# Redesigning a nanobody against a CHCC-type zinc finger protein

The target is a zinc finger CHCC-type domain-containing protein from Alphaproteobacteria.

Target sequence: MLECTSLYQNNKGETLEKLPKITNDEGKKRIVISYKKFNCLGASPPHDHPHIYLDMGEKEDIICPYCGTNFEYKA

Starting nanobody, numbered sequentially along the chain: QVQLVESGGRLVQTGGSLRLSCAASGDTRYIESTGWFRQAPGKEREFVAAIDHYDDRPYYADSVAGRFTISRDNAKNTVALQMNSLKPEDTAIYYCAAVSTYYGRPSEFYWGQGTQVTVSS

Predicted starting complex, target first:
Amino acid sequence: MLECTSLYQNNKGETLEKLPKITNDEGKKRIVISYKKFNCLGASPPHDHPHIYLDMGEKEDIICPYCGTNFEYKA
Amino acid sequence: QVQLVESGGRLVQTGGSLRLSCAASGDTRYIESTGWFRQAPGKEREFVAAIDHYDDRPYYADSVAGRFTISRDNAKNTVALQMNSLKPEDTAIYYCAAVSTYYGRPSEFYWGQGTQVTVSS
């Protein structure tokens, strides 16, 4: 199940754009998303990995180092 | 920069136990989680276990849950993986990895060099 949030918050508690939280409960090799900044959880708790903030930057994809999911950007 | 050094890998018998250690050095202030991955010959690297540095919550892959225990010693900047009831399919190079996240920036991932664990039948 994929989750999306509207505002980003940093680790100091300041309100920024909330980043989407993404899970890959189905174990897909690749997930296509419409944004480049997000948190990967791996799977829904309690099967998650430590949450990690990923940012594709100028690239069109990124691989989560914990779960190996390849996230690809398409607008 | 963070440097990670694994230790403790060796040959053990099926059913045996082994404890791996991962020592972190360098700028360790922003490490948020530390974990272990393994890679057997001809296979992709797979997640084994991780521990959150904020609340010490452990995470385990299903294949090792109940057999492996991850723990952290904050004073020594070390993370240990206690591996019990070892099976031949646990044979792999075990890598320590750490996630460092500084305010407002994407997470950075650091890897150790790996330590070989071999479980004989």

All structures and binding effects described here are computational predictions, not measurements.

## Design 1: Tyr103 to Thr

Replacing Tyr103 with Thr in CDR3 leaves predicted binding essentially unchanged. The tyrosine lies against target Asn10, Lys12 and Glu14, while the smaller threonine meets Tyr8 instead, apparently an even trade. The starting nanobody remains the working design.

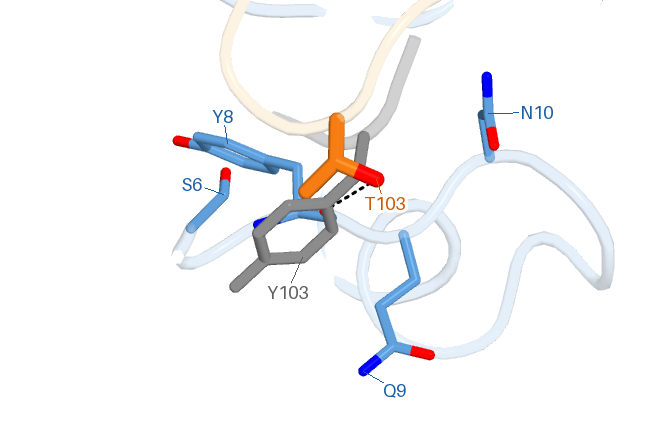
Tyr103 to Thr near target Tyr8 and Asn10, with the old binder overlaid on the new pose, the old side chain gray, the new one orange and target residues blue. These views use one predicted model apiece and draw its polar contacts as dashes; a bond that most other predictions lack is treated as absent in the text.

## Design 2: Ser33 to Phe

With Ser33 changed to Phe in CDR1, predicted binding is reduced. The serine touches target Pro50 and hydrogen-bonds to Tyr66, whereas the variant cannot be placed reliably. Phenylalanine cannot make that bond and is probably too bulky here. Ser33 stays.

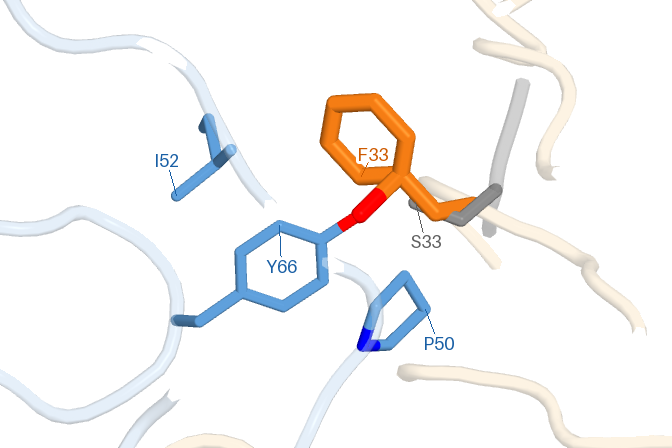
Ser33 to Phe beside target Pro50, Ile52 and Tyr66.

## Design 3: Val99 to Asn

Replacing Val99 with Asn in CDR3 improves predicted binding. Valine contacts target Ile52 and Tyr66, and asparagine retains only Ile52. Its amide can form hydrogen bonds, but none to the target appears here, so the contacts leave the gain unexplained. Asn99 enters the working design.

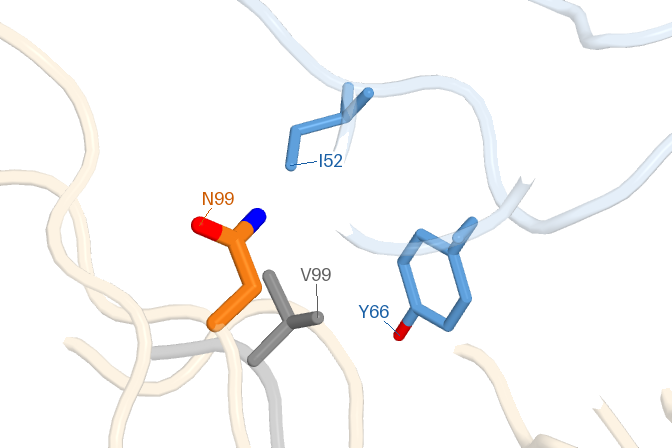
Val99 to Asn beside target Ile52 and Tyr66.

## Design 4: Glu32 to Asp

Changing Glu32 to Asp in CDR1 is expected to give a stronger binder. Glutamate rests against target Lys12, while the shorter aspartate only grazes Asn11. Meanwhile, binder Asn99 gains contact and a hydrogen bond with target Tyr66, as binder Ser33 loses its own bond there. The benefit may therefore be indirect. Asp32 is kept.

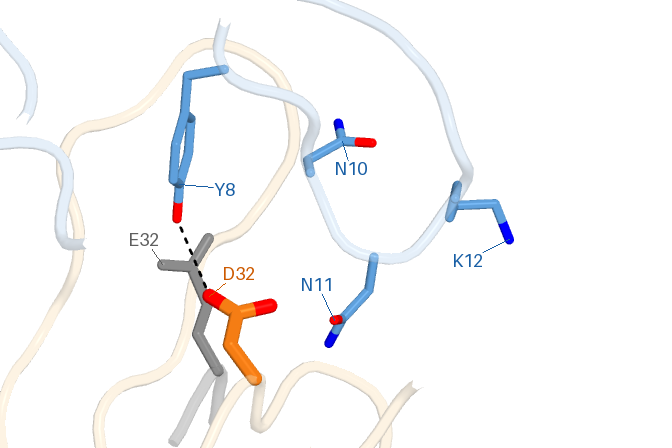
Glu32 to Asp near target Asn11 and Lys12.

## Design 5: Tyr103 to His and Phe109 to Trp

Two CDR3 replacements, Tyr103 to His and Phe109 to Trp, sharply reduce predicted binding. His103 gives up the tyrosine's contact with target Asn10, while Trp109 still meets Ile52, Pro65 and Tyr66. Target Tyr66 also loses binder Asn99 and engages Ser33 and Ala50 instead. The larger tryptophan may crowd this patch, though either replacement could be responsible. Both are dropped.

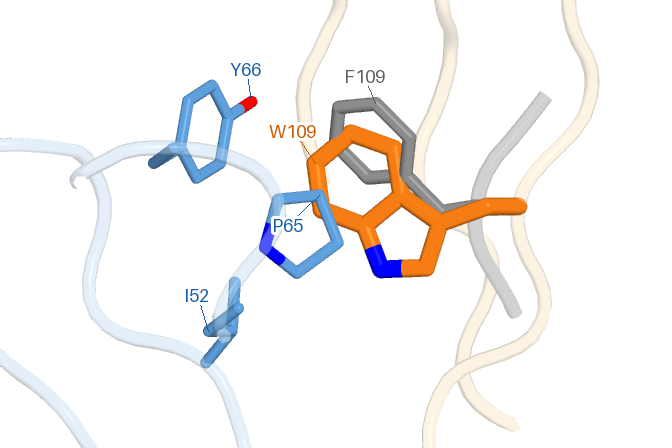
Phe109 to Trp against target Ile52, Pro65 and Tyr66.

## Design 6: Ser33 to Val and Tyr59 to Phe

Combining Ser33 to Val in CDR1 with Tyr59 to Phe in CDR2 is expected to make a much weaker binder. Both original residues touch target Pro50, and Tyr59 also covers Asp48 and His49. Each replacement removes a hydroxyl, but the variant has no dependable pose, and this design cannot separate their effects. Neither is retained.

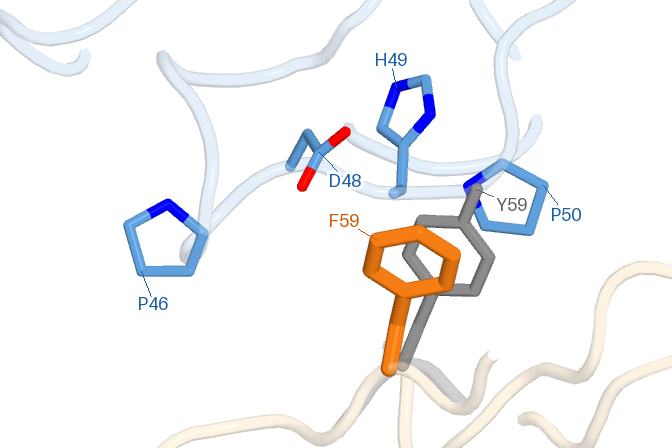
Tyr59 to Phe near target Asp48, His49 and Pro50, with the variant overlaid on the earlier pose.

## Design 7: Tyr59 to Gln

Predicted binding falls steeply when Tyr59 is replaced with Gln, and the nanobody's placement becomes uncertain. A flexible amide is probably a poor substitute for a flat ring lying across target Asp48, His49 and Pro50. The working design keeps Tyr59.

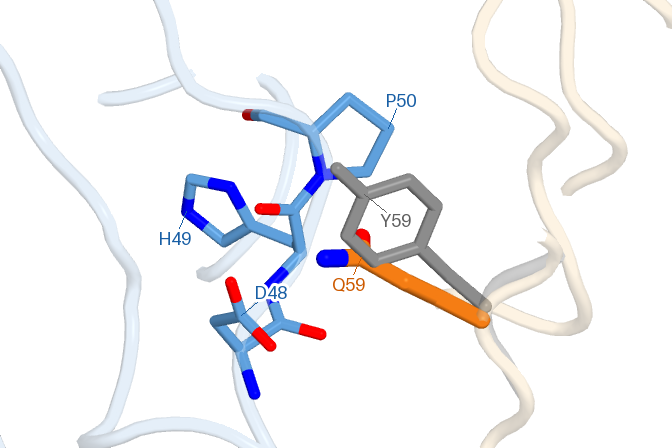
Tyr59 to Gln near target Asp48, His49 and Pro50, superimposed on the earlier pose.

## Design 8: Tyr30 to Ala

Trimming Tyr30 to Ala in CDR1 reduces predicted binding. The tyrosine only brushes target Lys12, and alanine makes no lasting contact. So small a loss hardly explains the result, and the ring may also support its own loop. Tyr30 stays.

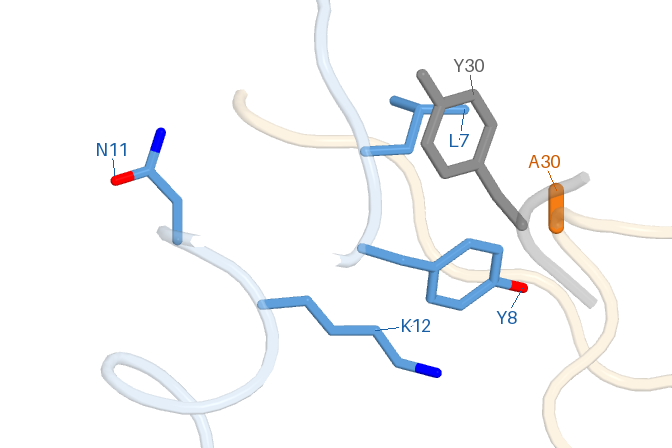
Tyr30 to Ala near target Asn11 and Lys12.

## Design 9: Phe109 to Met

With Phe109 replaced by Met, predicted binding is improved. Methionine keeps the contacts with target Pro65 and Tyr66 but lets go of Ile52. In the binder's framework, Phe47 gains contact with target His49, and Asp62 hydrogen-bonds to target His47. A flexible hydrophobic side chain may let the surfaces settle together better. Met109 joins the working design.

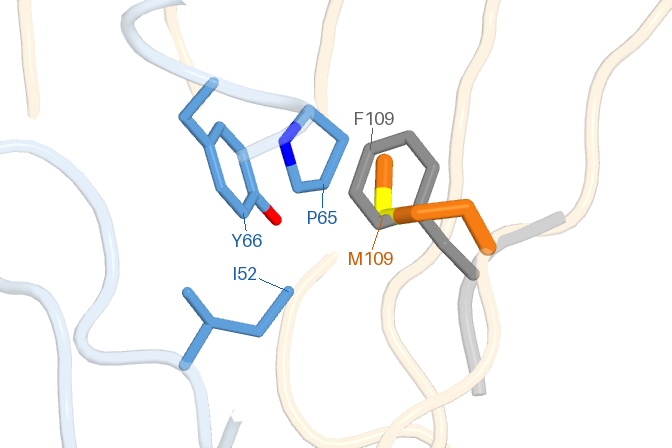
Phe109 to Met beside target Ile52, Pro65 and Tyr66.

## Design 10: Tyr54 to Leu and Arg57 to Ile

Replacing Tyr54 with Leu and Arg57 with Ile, both in CDR2, greatly reduces predicted binding. Tyr54 had touched target Lys12 and Arg57 had formed a salt bridge with target Asp48, but the variant finds no trustworthy pose. Losing the charge pair is a plausible cause, though it is not tested alone. Both replacements are discarded.

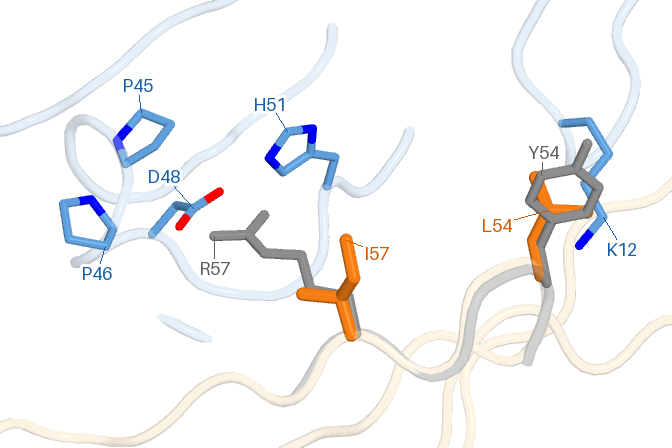
Tyr54 to Leu and Arg57 to Ile near target Lys12 and Asp48, overlaid on the earlier pose.

## Design 11: Asn99 to Val and Met109 to Phe

Returning Asn99 to Val and Met109 to Phe is expected to yield a far weaker binder. Val99 meets target Ile52 and Tyr66 as asparagine did, and Phe109 regains Ile52. However, the pose shifts: binder Phe47 loses target His49 and Pro50, and binder Asp62 loses its bond to His47. A local gain seems to cost contacts elsewhere. Asn99 and Met109 remain.

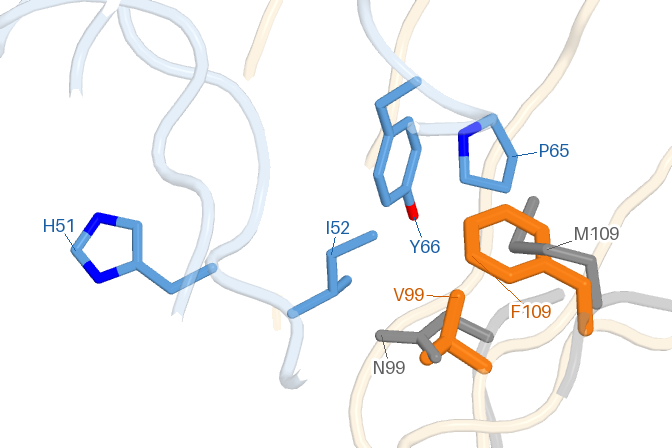
Asn99 to Val and Met109 to Phe around target Ile52, Pro65 and Tyr66.

## Design 12: Asn99 to Asp

Changing Asn99 to Asp strongly reduces predicted binding. Asparagine sits against target Ile52 and Tyr66, while the aspartate variant has no reliable pose. The two side chains are similar in shape, so the likely problem is burying a negative charge beside largely nonpolar groups. Asn99 is retained.

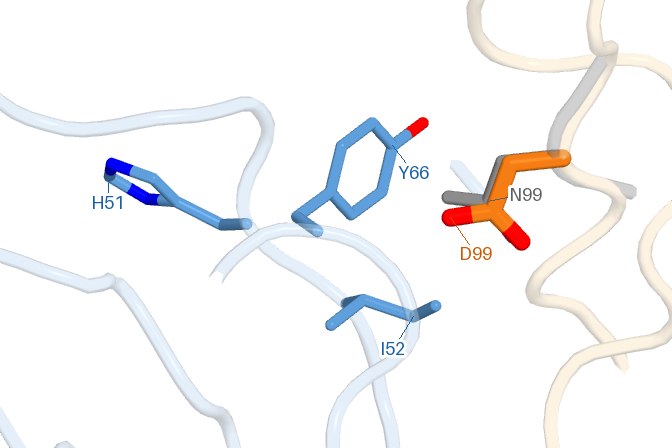
Asn99 to Asp near target His51, Ile52 and Tyr66, superimposed on the earlier pose.

## Design 13: Tyr59 to Asn

Predicted binding is reduced when Tyr59 becomes Asn. Asparagine still touches target His49 and Pro50 and hydrogen-bonds to the Asp48 backbone, but the pose moves and binder Tyr54 loses target Lys12. The new bond apparently cannot make up for the ring's broad surface. The replacement is set aside.

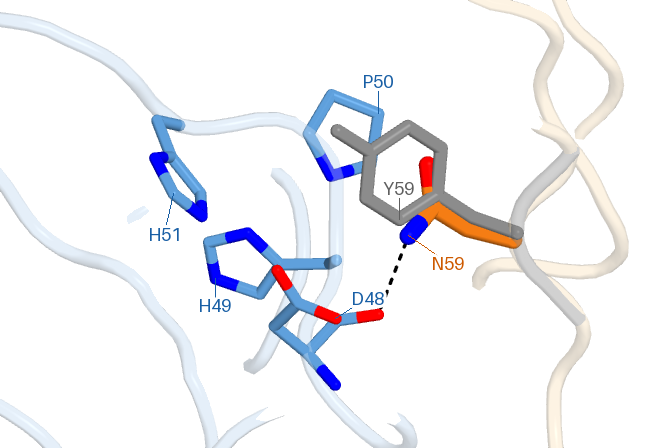
Tyr59 to Asn beside target Asp48, His49 and Pro50.

## Design 14: Tyr59 to Phe

On its own, Tyr59 to Phe is expected to make a stronger binder. The ring still covers target Asp48, His49 and Pro50, so the hydroxyl seems dispensable, although the gain is not obvious from the contacts: binder Asp62 even loses its bond to target His47. This casts suspicion on Val33 in design 6, though that design also lacked Met109. Phe59 is carried forward.

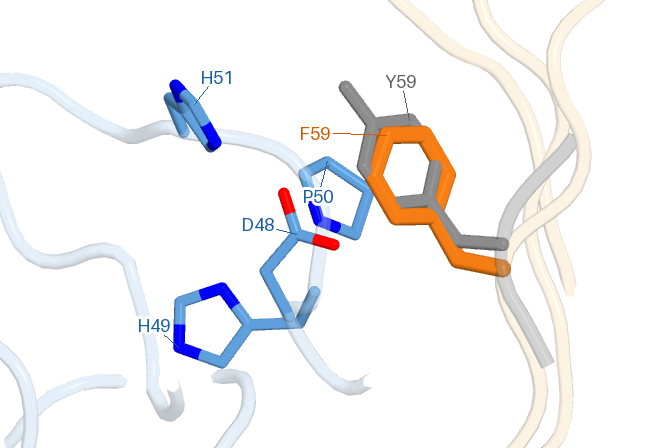
Tyr59 to Phe against target Asp48, His49 and Pro50.

## Design 15: Tyr54 to Glu

Replacing Tyr54 with Glu reduces predicted binding. The tyrosine makes only glancing contact with target Lys12. Glutamate could in principle pair with that lysine, but it forms no persistent target contact, so nothing appears to offset the lost ring. Tyr54 stays.

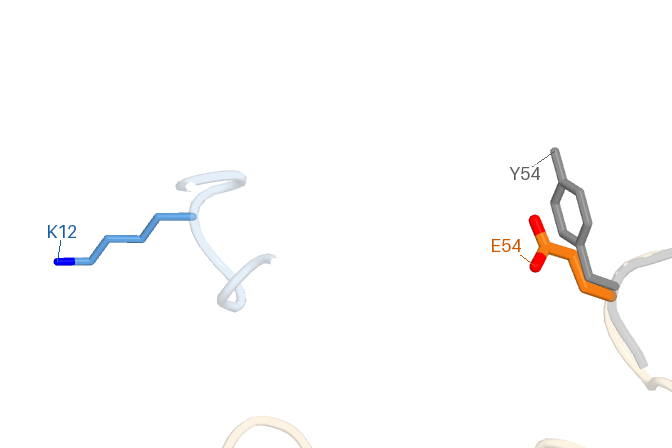
Tyr54 to Glu near target Lys12.

## Design 16: Ser33 to Asp

Ser33 to Asp is expected to give a weaker binder. Aspartate preserves the contact with target Pro50 and the hydrogen bond to Tyr66, which serine makes again in the working design, but binder Phe47 loses target His49. The added size and charge may be unwelcome in this snug spot. Ser33 is kept.

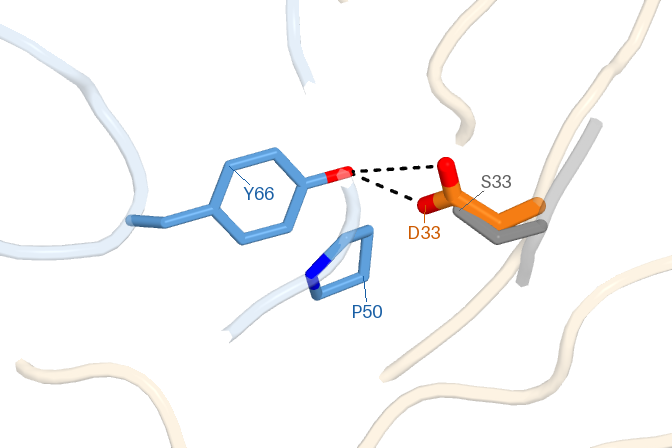
Ser33 to Asp beside target Pro50 and Tyr66.

## Design 17: Tyr30 to Gln

With Tyr30 changed to Gln, predicted binding is reduced. The tyrosine now skims target Asn11, and glutamine holds no regular contact. As with alanine, the cost suggests a role for the ring that the contacts do not reveal. Tyr30 remains.

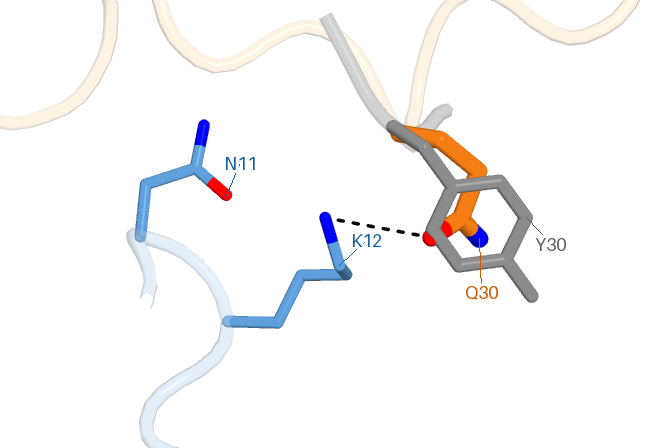
Tyr30 to Gln near target Asn11 and Lys12.

## Design 18: Phe59 to His and Gly104 to Phe

Pairing Phe59 to His in CDR2 with Gly104 to Phe in CDR3 improves predicted binding. Histidine keeps a ring against target His49 and Pro50 and adds a hydrogen bond to the Asp48 backbone. Phe104 lightly touches target Tyr53, where glycine had no stable contact. Binder Asn99 also gains contact with target Ile52, while binder Ser33 loses its bond to Tyr66. The credit cannot be divided between the replacements, and both are kept.

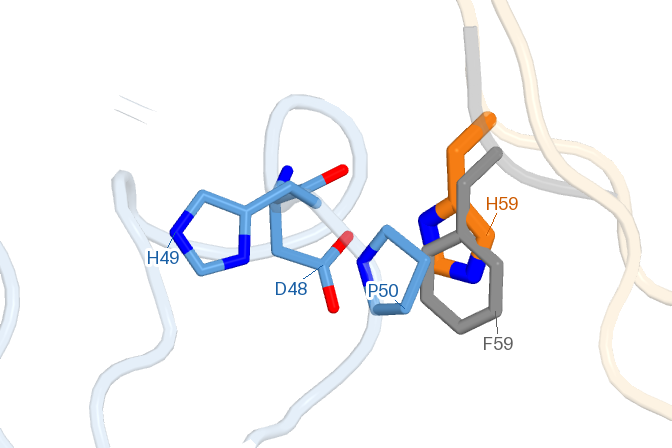
Phe59 to His beside target Asp48, His49 and Pro50.

## What this target wants from a binder

Design 18 is the best overall, carrying Asp32, His59, Asn99, Phe104 and Met109. It has a confidently modelled interface and is expected to bind much more strongly than the starting nanobody.

Final sequence: QVQLVESGGRLVQTGGSLRLSCAASGDTRYIDSTGWFRQAPGKEREFVAAIDHYDDRPHYADSVAGRFTISRDNAKNTVALQMNSLKPEDTAIYYCAANSTYYFRPSEMYWGQGTQVTVSS

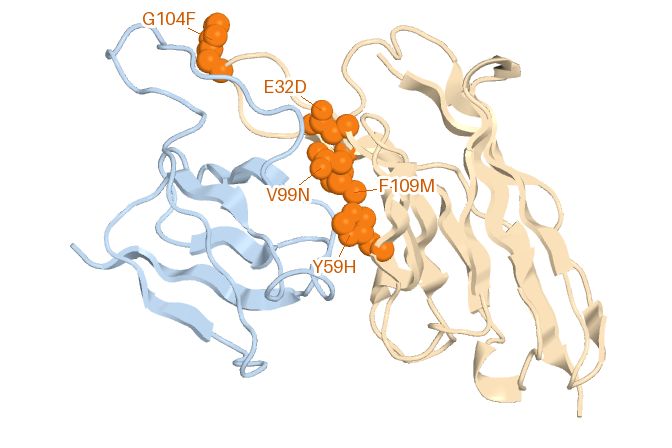
The final complex, with the target pale blue, the binder pale orange and side chains that differ from the start as orange spheres.

Along the target's Asp48–Pro50 loop, the predictions favor a ring at binder position 59, either Phe or, alongside Phe104, His. Binder Arg57 supplies a salt bridge to target Asp48. Small Ser33 and Ala50 fit against target Pro50, and position 33 does best without added bulk or charge.

Around target Ile52, Pro65 and Tyr66, they favor flexible, hydrophobic Met109, supported by the binder's framework aromatics Phe37 and Phe47. Position 99 prefers neutral Asn, which finally touches target Ile52 and hydrogen-bonds to the His51 backbone. Binder Pro106 and Ser107, never varied, lie along the neighboring target strand, with Ser107 pairing backbone to backbone with Tyr53.

At the edges, the predictions favor Asp over Glu at binder position 32 and retaining Tyr30 and Tyr54, while position 103 tolerates Thr. They argue against negative charge at 33, 54 or 99, and against trading the ring at 59 for an amide.